Nanobody mutants against a bacterial phosphoesterase

Target, a bacterial phosphoesterase: MKAGILSDSHDNAAAVASALERFRAEGVGVILHLGDVCTPSVLAGYRETGIPFLAVFGNNDYDRGGLQEATGGAFRQGPRIEEVAGRKVLMAHTFEELQPELSGRGRFDLVLFGHTHRPLTMRVGKALVLNPGESCGFLRGKHTCAIVDLDTMEPRILELPVAEASPSPASARSPGDSRRM

Starting nanobody, numbered sequentially along the chain: QVQLVESGGGLVQAGDSLTLSCAASGRTSNTFAYGWFRQHPGKEREFVASIRIVDDSTYYADSVKGRFTISRDDVKNMVYLQMNSLKPEDTAVYYCAANDRLLSVSLAENYDYWGQGTQVTVSS

Folding the sequences together gives this model.
């Protein structure tokens, strides 16, 4: 089974749609969103994929009720522990939220966080530590997500093509807002 | 295997500043954190400062907060400890350490690789 992982979407619906299209094309069996969606309408296309969706809230996800309604209750406050295809997954929006679970007796195969907008893969002991980067593209100028093959634990950080509409004040980037996490 | 070599120790006066450096080499791609620890004569090593590589978060012992700053240069694989407003109680052997485990970054037992240590002596 492949996991499709994205984070820090910051209202960029075109970027989320691009990620969902890529996940469908790759045969992803679960989608994991690491927070900062922000507006629930950004997730509008996920149900049409038929792929199970699991998420954690980011610090900019103020409309928690709307996010739960849009996803049928798929969001939790991090840290979140899931077993997916026999792999133990720990996920939160910030790495700091993960630290209490990592200091305990828990042993994880996949450790996921966002917030920094920086894509990262690192093997620490048996664990794969991964940040998919930002899907929004607002801080680093690239739209990224990740796919992890849960059978092999091999990660891929993917750059997404995102078609931009004509510029408008509503679509203007806000490069500082994601850093205030 | 990670190898760590400290430098920059010496004898200074109270109130002075000193920068310690740690050169990391070998298989550094799996390093989760770097830390600075110190050992006073006849005591166990105590935590001074650490930096977590995945998000660059920094941690300090209460006794050094506001006076010491940990930083790194990932291109050069260097870790630094800037020590300001030094006191006689800062006199110790200072060790650079690295870990490759997802554990607390402020406990000496969670660090797998250690440098040789560098002496810092602060006279009053």
């Amino acid at each position: 089974m492949k996991a499709g992982i994205l984070s820090d979407s910051h209202d960029n619906a075109a970027a989320v749609a691009s990620a969902l299209e890529r996940f469908r094309a790759e045969g992803v069996g679960v989608i994991l969103h690491l927070g900062d969606v922000c507006t629930p309408s950004v997730l509008a296309g996920y149900r049409e994929t038929g792929i199970p969706f699991l998420a954690v809230f980011g610090n900019n996800d103020y409309d928690r009720g709307g996010l739960q309604e849009a996803t049928g209750g798929a969001f939790r406050q991090g840290p979140r522990i899931e077993e997916v295809a026999g792999r133990k997954v720990l996920m939160a929006h910030t790495f700091e939220e993960l630290q209490p679970e990592l200091s305990g007796r828990g042993r994880f195969d996949l450790v996921l966080f966002g917030h920094t907008h920086r894509p990262l893969t690192m093997r620490v002991g048996k664990a794969l530590v991964l940040n998919p980067g930002e899907s929004c593209g607002f801080l680093r100028g690239k739209h990224t997500c990740a796919i992890v093959d849960l059978d092999t634990m091999e990660p891929r950080i993917l750059e997404l093509p995102v078609a931009e509409a004509s510029p408008s004040p509503a679509s203007a980037r806000s490069p500082g807002d994601s850093r205030r996490m | 295997q990670v190898q760590l070599v400290e430098s920059g120790g010496g004898l200074v006066q109270a109130g002075d500043s000193l920068t310690l450096s740690c050169a990391a080499s070998g298989r550094t791609s799996n390093t989760f954190a770097y830390g600075w620890f110190r050992q006073h004569p006849g005591k166990e090593r105590e935590f001074v400062a650490s930096i977590r590589i995945v998000d660059d978060s920094t941690y300090y012992a209460d006794s050094v907060k506001g006076r010491f700053t940990i930083s790194r240069d990932d291109v050069k694989n260097m870790v630094y400890l800037q020590m300001n407003s030094l006191k006689p109680e800062d006199t110790a052997v200072y060790y650079c350490a690295a870990n490759d485990r997802l554990l607390s970054v402020s406990l000496a037992e969670n660090y797998d690789y250690w440098g040789q240590g560098t002496q810092v002596t602060v006279s009053s």

All structures and effects on binding described here are computed predictions, not measurements.

1. How does the binder mutant Thr31→Val/Leu102→Ile compare with the starting design?
Result: It is predicted to bind worse. In CDR3, the binder's Leu102 packs against the target's Leu102, Val124 and Val129. Isoleucine, which branches nearer the backbone, no longer reaches Val129, and the binder's Tyr59 loses its hydrogen bond to target Glu96. Position 31 in CDR1 only grazes target Met122 either way. The starting design remains the current lead.

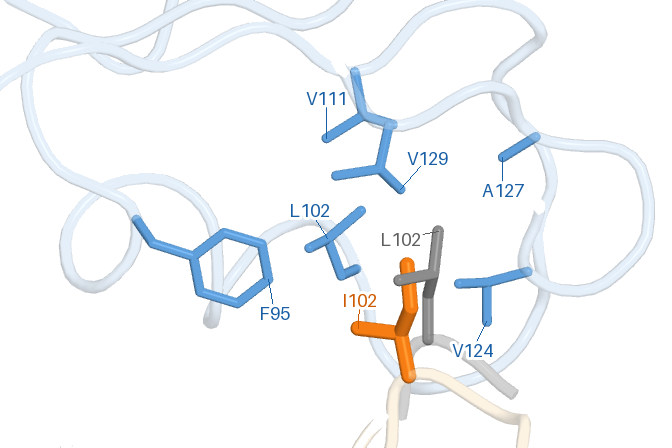
Leu102→Ile near target Leu102, Val124 and Val129, with the old side chain gray, the new one orange and target residues blue. In every panel, a dashed line is a polar contact in that particular model; the discussion ignores those that don't recur across predictions.

2. What does Asp55→Leu/Asp56→Trp do in CDR2?
Result: The pair is predicted to diminish binding sharply and is dropped. In the lead, Asp55 lightly touches target Phe95 and Thr116, and Asp56 brushes target Arg118. Bulky hydrophobic groups may fit poorly beside that positively charged loop residue, but no reliable complex emerges to confirm it.

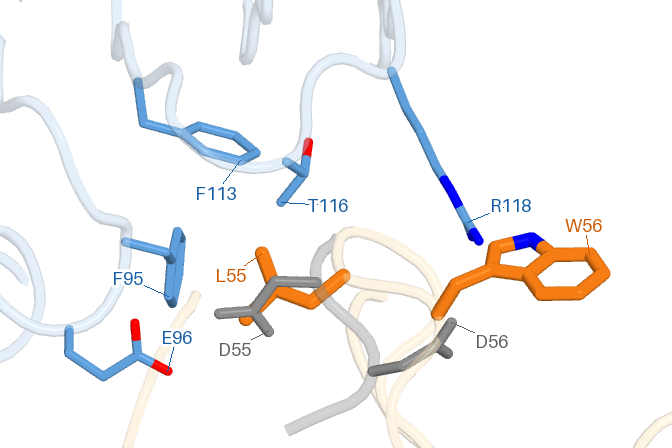
Asp55→Leu/Asp56→Trp with target Phe95, Thr116 and Arg118.

3. How does Val54→Thr/Asp56→Ser fare?
Result: This mutant is inferior by the score, so the lead stands. Val54 in CDR2 rests on target Phe95, Phe113 and Met122. Threonine has a similar shape but loses Met122, perhaps because its hydroxyl suits a hydrophobic patch poorly. Ser56 gives up the faint contact with target Arg118. The binder's Asp55 now packs on target Phe95, without making up the difference.

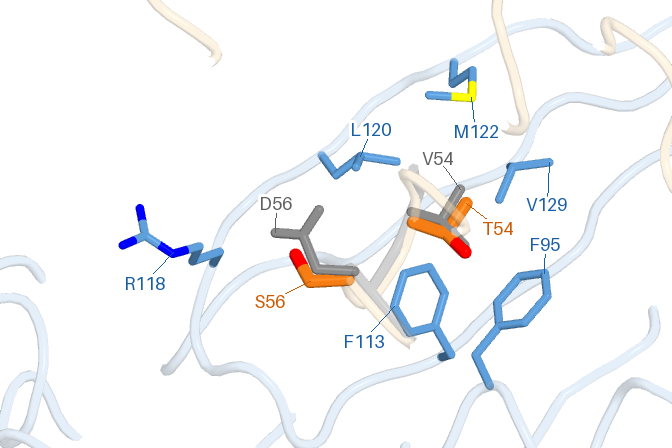
Val54→Thr/Asp56→Ser with target Phe95, Phe113, Arg118 and Met122.

4. What follows from Val54→Ile/Leu102→Thr?
Result: The mutant is predicted to bind far worse and is discarded. It has no dependable pose, and both hydrophobic anchors change at once. Isoleucine may crowd the space beside target Phe95, Phe113 and Met122, while the shorter, polar threonine may cover target Leu102, Val124 and Val129 poorly.

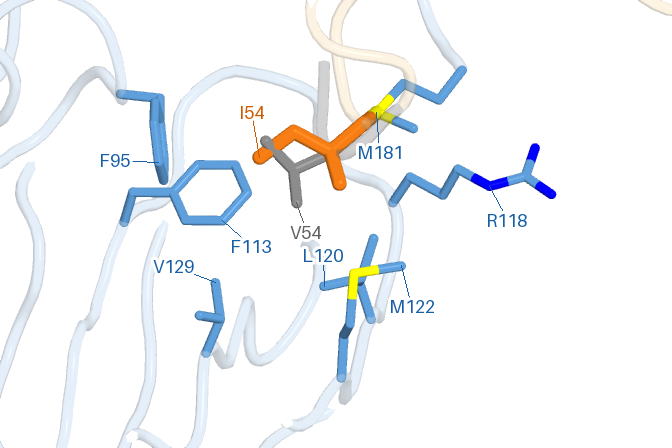
Val54→Ile with target Phe95, Phe113, Leu120 and Met122.

5. What is the effect of Phe32→Pro in CDR1?
Result: It is predicted to boost binding, and the mutant becomes the current lead. Phenylalanine packs against target Phe95 and Val124, whereas proline sits on the strand residues Met122 and Val124. The binder's Asp55 picks up contact with Phe95. This lone mutation earns the credit, plausibly because a compact, rigid ring lets the loop settle against the strand.

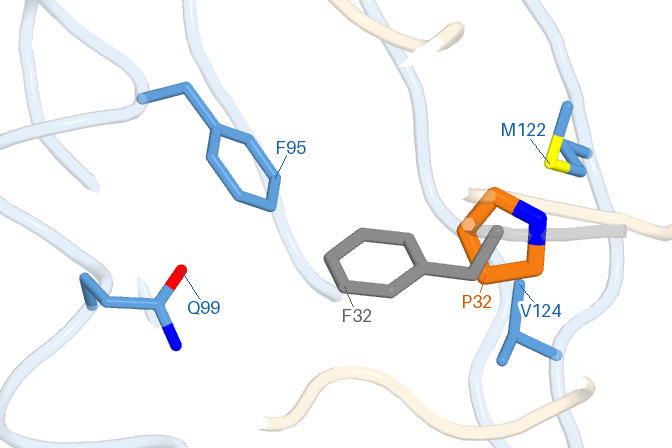
Phe32→Pro with target Phe95, Met122 and Val124.

6. How does Ser29→Ala in CDR1 compare with the current lead?
Result: Predicted binding is essentially unchanged. Both side chains only skim target Met122, so the serine hydroxyl seems to contribute little. The lead keeps Ser29.

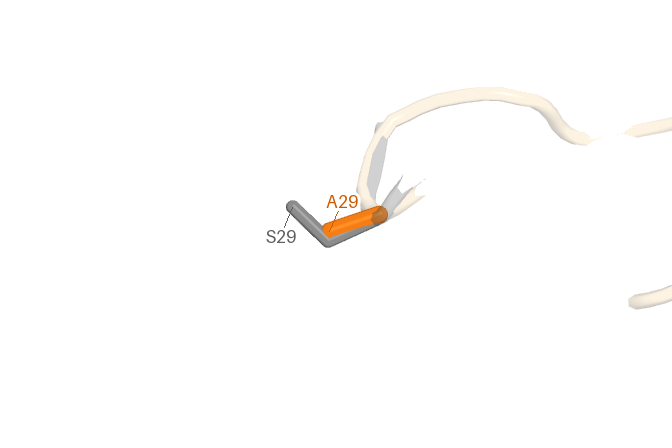
Ser29→Ala, with no target residue near enough to draw.

7. What does Ser57→Ala/Ser104→Thr do?
Result: The pair is computed to be favorable, and both mutations join the lead. Position 57 in CDR2 makes no lasting target contact, and position 104 in CDR3 just brushes target Gln99 before and after. The gains lie elsewhere: the binder's Val54 reaches target Leu120, and its Leu102 backbone forms a hydrogen bond to Gln99. The loops may shift subtly, though neither mutation can be credited alone.

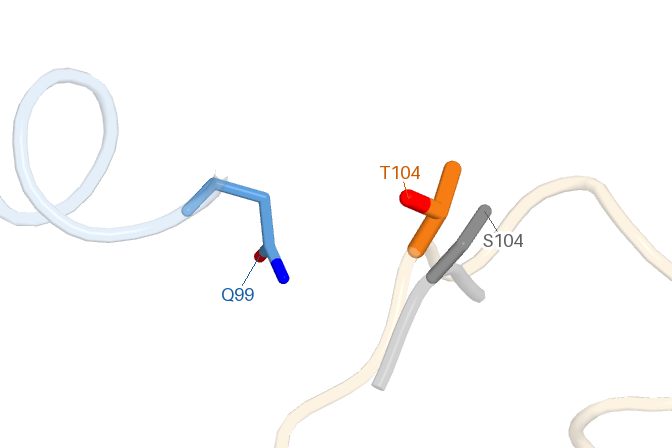
Ser104→Thr with target Gln99.

8. How does Pro32→Val/Val54→Tyr fare?
Result: It is far inferior by the score and is set aside. The lead's Val54 nestles among target Phe95, Phe113, Leu120 and Met122, with its backbone hydrogen-bonded to target Arg118. Tyrosine is probably too large for that space, and valine at 32 lacks proline's backbone constraint. Without a trustworthy pose, both explanations remain conjecture.

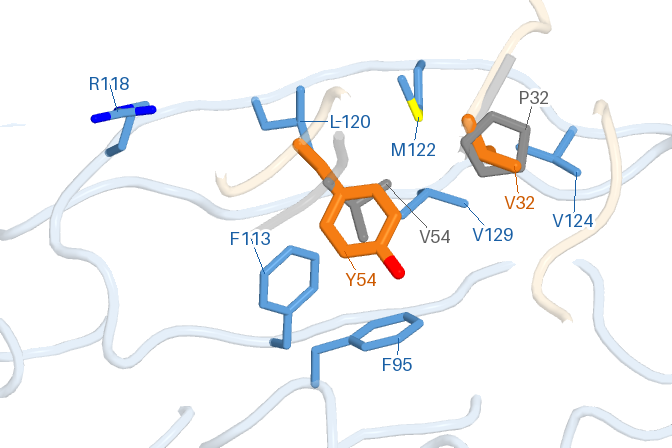
Pro32→Val/Val54→Tyr with target Phe95, Phe113, Leu120, Met122 and Val124.

9. What happens with Thr31→Ser/Tyr59→Gln?
Result: These mutations are predicted to diminish binding, and the lead stays. Tyr59 in CDR2 hydrogen-bonds to Glu96 on the target's helix, but the shorter, more flexible glutamine holds no stable contact. Ser31 grazes target Met122 as threonine does, yet the neighboring Pro32 loses its packing there. Either loss could matter.

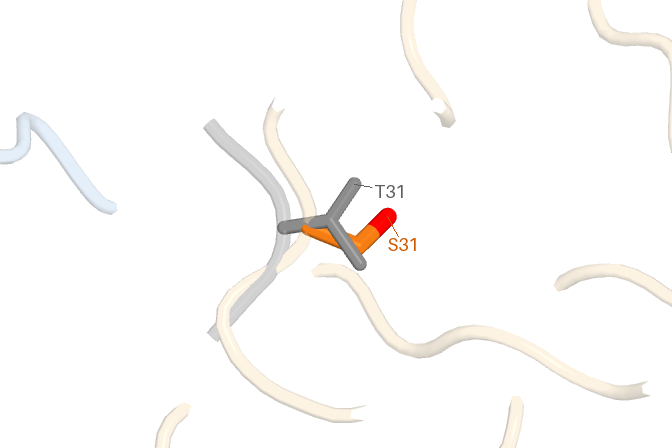
Thr31→Ser, with no target residue near enough to draw.

10. What is the outcome of Asp56→Glu/Tyr59→Glu?
Result: The mutant is computed to be unfavorable and is not kept. Glu56 preserves the salt bridge that the lead's Asp56 makes with target Arg118 and adds packing, while the binder's Arg72 no longer lies close to that like charge. Glu59, however, loses the hydrogen bond to target Glu96 and may be repelled by it, making position 59 the likelier cause.

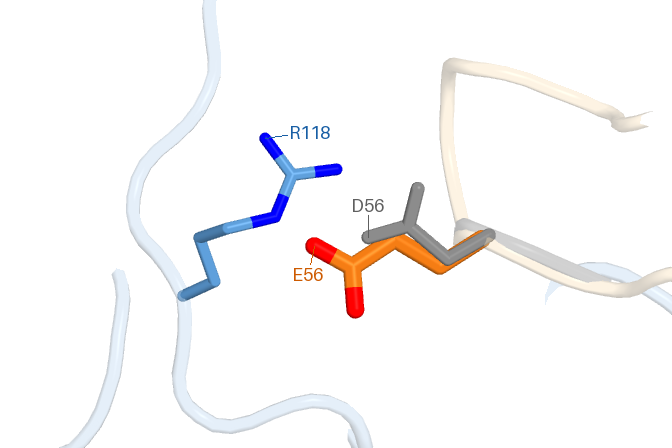
Asp56→Glu with target Arg118.

11. How does Ile53→Glu/Thr104→Leu compare with the current lead?
Result: It is predicted to bind much worse, so neither mutation is retained. Glu53 in CDR2 keeps the backbone hydrogen bond to target Arg118 and packs on target Met122, while Leu104 only brushes target Gln99 and Ser103. Elsewhere the binder loses Pro32 against Met122, Val54 against Leu120, and the Leu102 backbone bond to Gln99. A charge beside the hydrophobic strand may unsettle the interface.

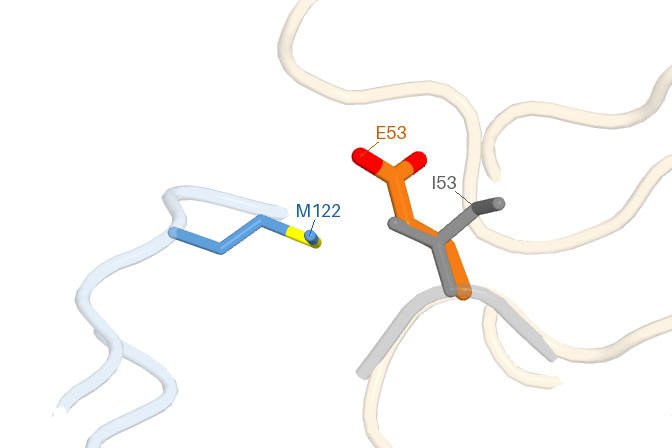
Ile53→Glu with target Met122.

12. What does Thr31→Tyr/Pro32→Lys do in CDR1?
Result: A large drop in binding is predicted, and the lead is unchanged. The complex cannot be modelled with confidence. Lysine replaces the proline on target Met122 and Val124 with a long, charged chain, probably a poor match for those nonpolar residues. Tyrosine also adds bulk where threonine only skims Met122.

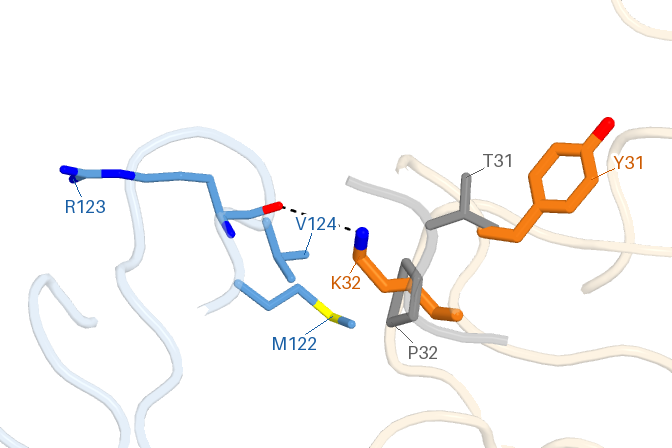
Thr31→Tyr/Pro32→Lys with target Met122, Arg123 and Val124.

13. How does Pro32→Phe/Val54→Ile fare?
Result: The pair is computed to be strongly unfavorable and is discarded. No convincing pose is found. Restoring phenylalanine undoes an earlier predicted gain, but the starting design docks with that residue. Suspicion therefore falls on Ile54, shared with mutant 4: even an extra methyl group may be too much among target Phe95, Phe113, Leu120 and Met122.

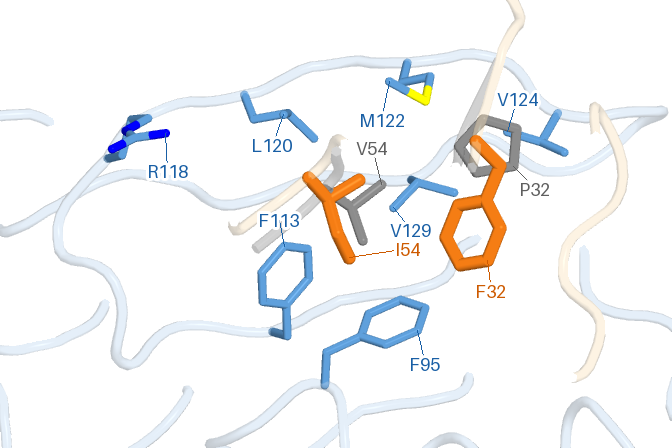
Pro32→Phe/Val54→Ile with target Phe95, Phe113, Leu120, Met122 and Val124.

14. What follows from Asn30→Leu/Tyr59→Phe?
Result: The mutant is inferior by the score, leaving the lead in place. Without tyrosine's hydroxyl, Phe59 cannot form the hydrogen bond and merely brushes target Glu96. In CDR1, Asn30 lightly touches target Met122, Arg123 and Val124, whereas leucine touches only Arg123. The binder's Val54 also slips off target Leu120. The hydroxyl probably matters, although this pair does not isolate it.

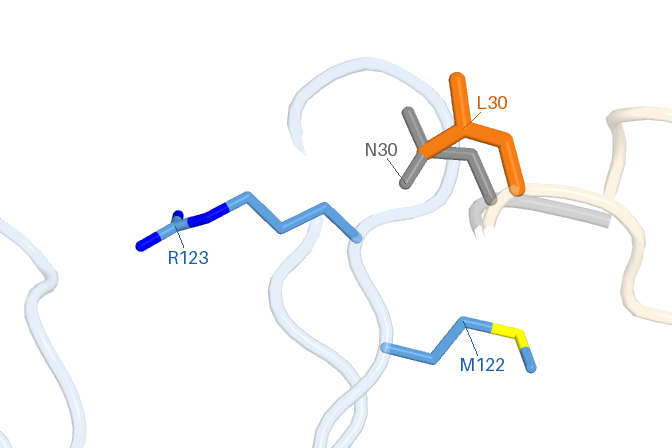
Asn30→Leu with target Met122 and Arg123.

15. What is the effect of Leu103→Phe in CDR3?
Result: It is predicted to diminish binding, so leucine stays. Leucine packs on target Ser103, and phenylalanine extends that contact to target Gly104. However, the backbone of the binder's adjacent Leu102 loses its hydrogen bond to target Gln99. The larger ring may displace the loop, costing more than the added contact returns.

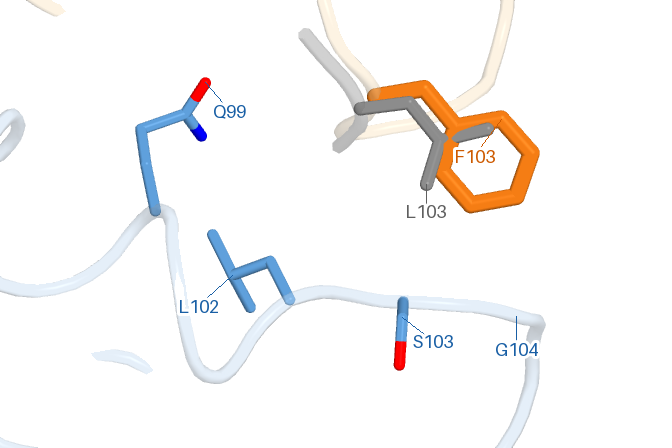
Leu103→Phe with target Gln99, Leu102, Ser103 and Gly104.

16. How does Pro32→Asn/Thr104→Glu compare with the current lead?
Result: It is predicted to bind worse and is not carried forward. Polar asparagine loses target Met122 and only grazes Val124, consistent with a preference for proline's nonpolar ring. Glu104 makes just glancing contact with target Gln99 and Ser103, and the binder's Arg52 loses its hydrogen bond to Gln99.

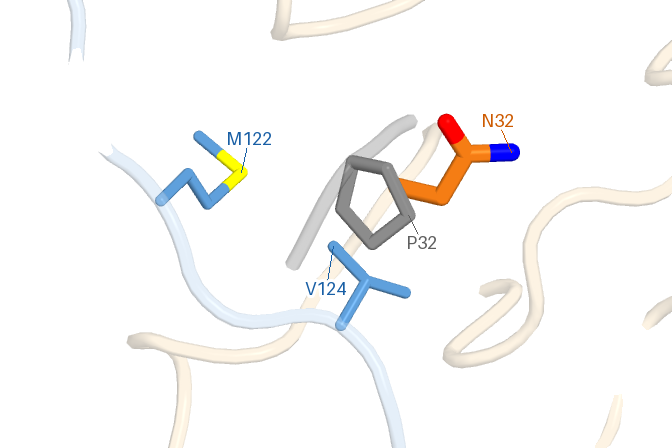
Pro32→Asn with target Met122 and Val124.

17. What does Ser106→Thr/Leu107→Arg do in CDR3?
Result: This mutant is superior by the score and becomes the current lead. Neither position holds a steady target contact before or after. The binder's Thr104 now packs on target Gln99, but the hydrogen bonds from Arg52 to Gln99 and from the Val54 backbone to target Arg118 disappear. The contacts do not readily explain the gain.

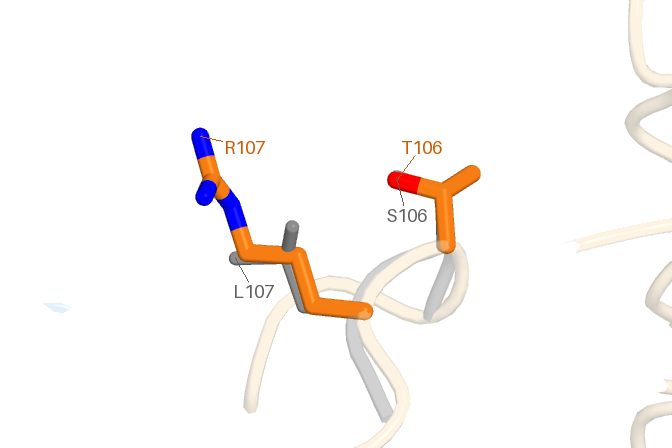
Ser106→Thr/Leu107→Arg, with no target residue near enough to draw.

The best design overall carries Phe32→Pro/Ser57→Ala/Ser104→Thr/Ser106→Thr/Leu107→Arg. It has a confidently modelled interface and is predicted to bind far better than the starting design.

Final sequence: QVQLVESGGGLVQAGDSLTLSCAASGRTSNTPAYGWFRQHPGKEREFVASIRIVDDATYYADSVKGRFTISRDDVKNMVYLQMNSLKPEDTAVYYCAANDRLLTVTRAENYDYWGQGTQVTVSS

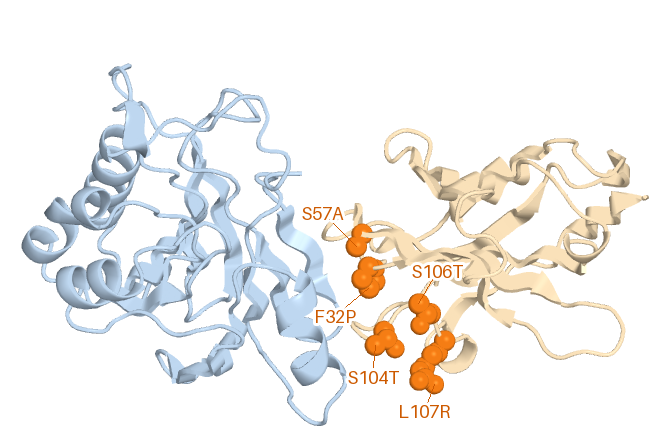
The final complex, with the target pale blue, the binder pale orange and side chains that differ from the start shown as orange spheres.

The predictions favor closely fitting nonpolar side chains over this target's hydrophobic surface. On the binder, that means valine at 54 against target Phe95, Phe113, Leu120 and Met122, proline at 32 against Met122 and Val124, and leucine at 102 against Leu102, Val124 and Val129.

Along the target's helix, the favored binder keeps Arg52, which packs on Phe95 and forms a salt bridge with Glu96, and Tyr59, whose hydroxyl bonds to Glu96. Its Asp55 also rests on Phe95, while its Leu102 backbone and Thr104 engage Gln99. Ala57, Thr106 and Arg107 accompany predicted gains without steady target contact, so any benefit is probably indirect.

The predictions argue against a larger or polar residue at binder position 54, charged or polar replacements for Pro32, loss of tyrosine at 59, an acid at 53, bulky hydrophobic groups at 55 and 56, isoleucine or threonine at 102, and phenylalanine at 103. Only the last of these is tested alone, so the others are inferences from paired mutations.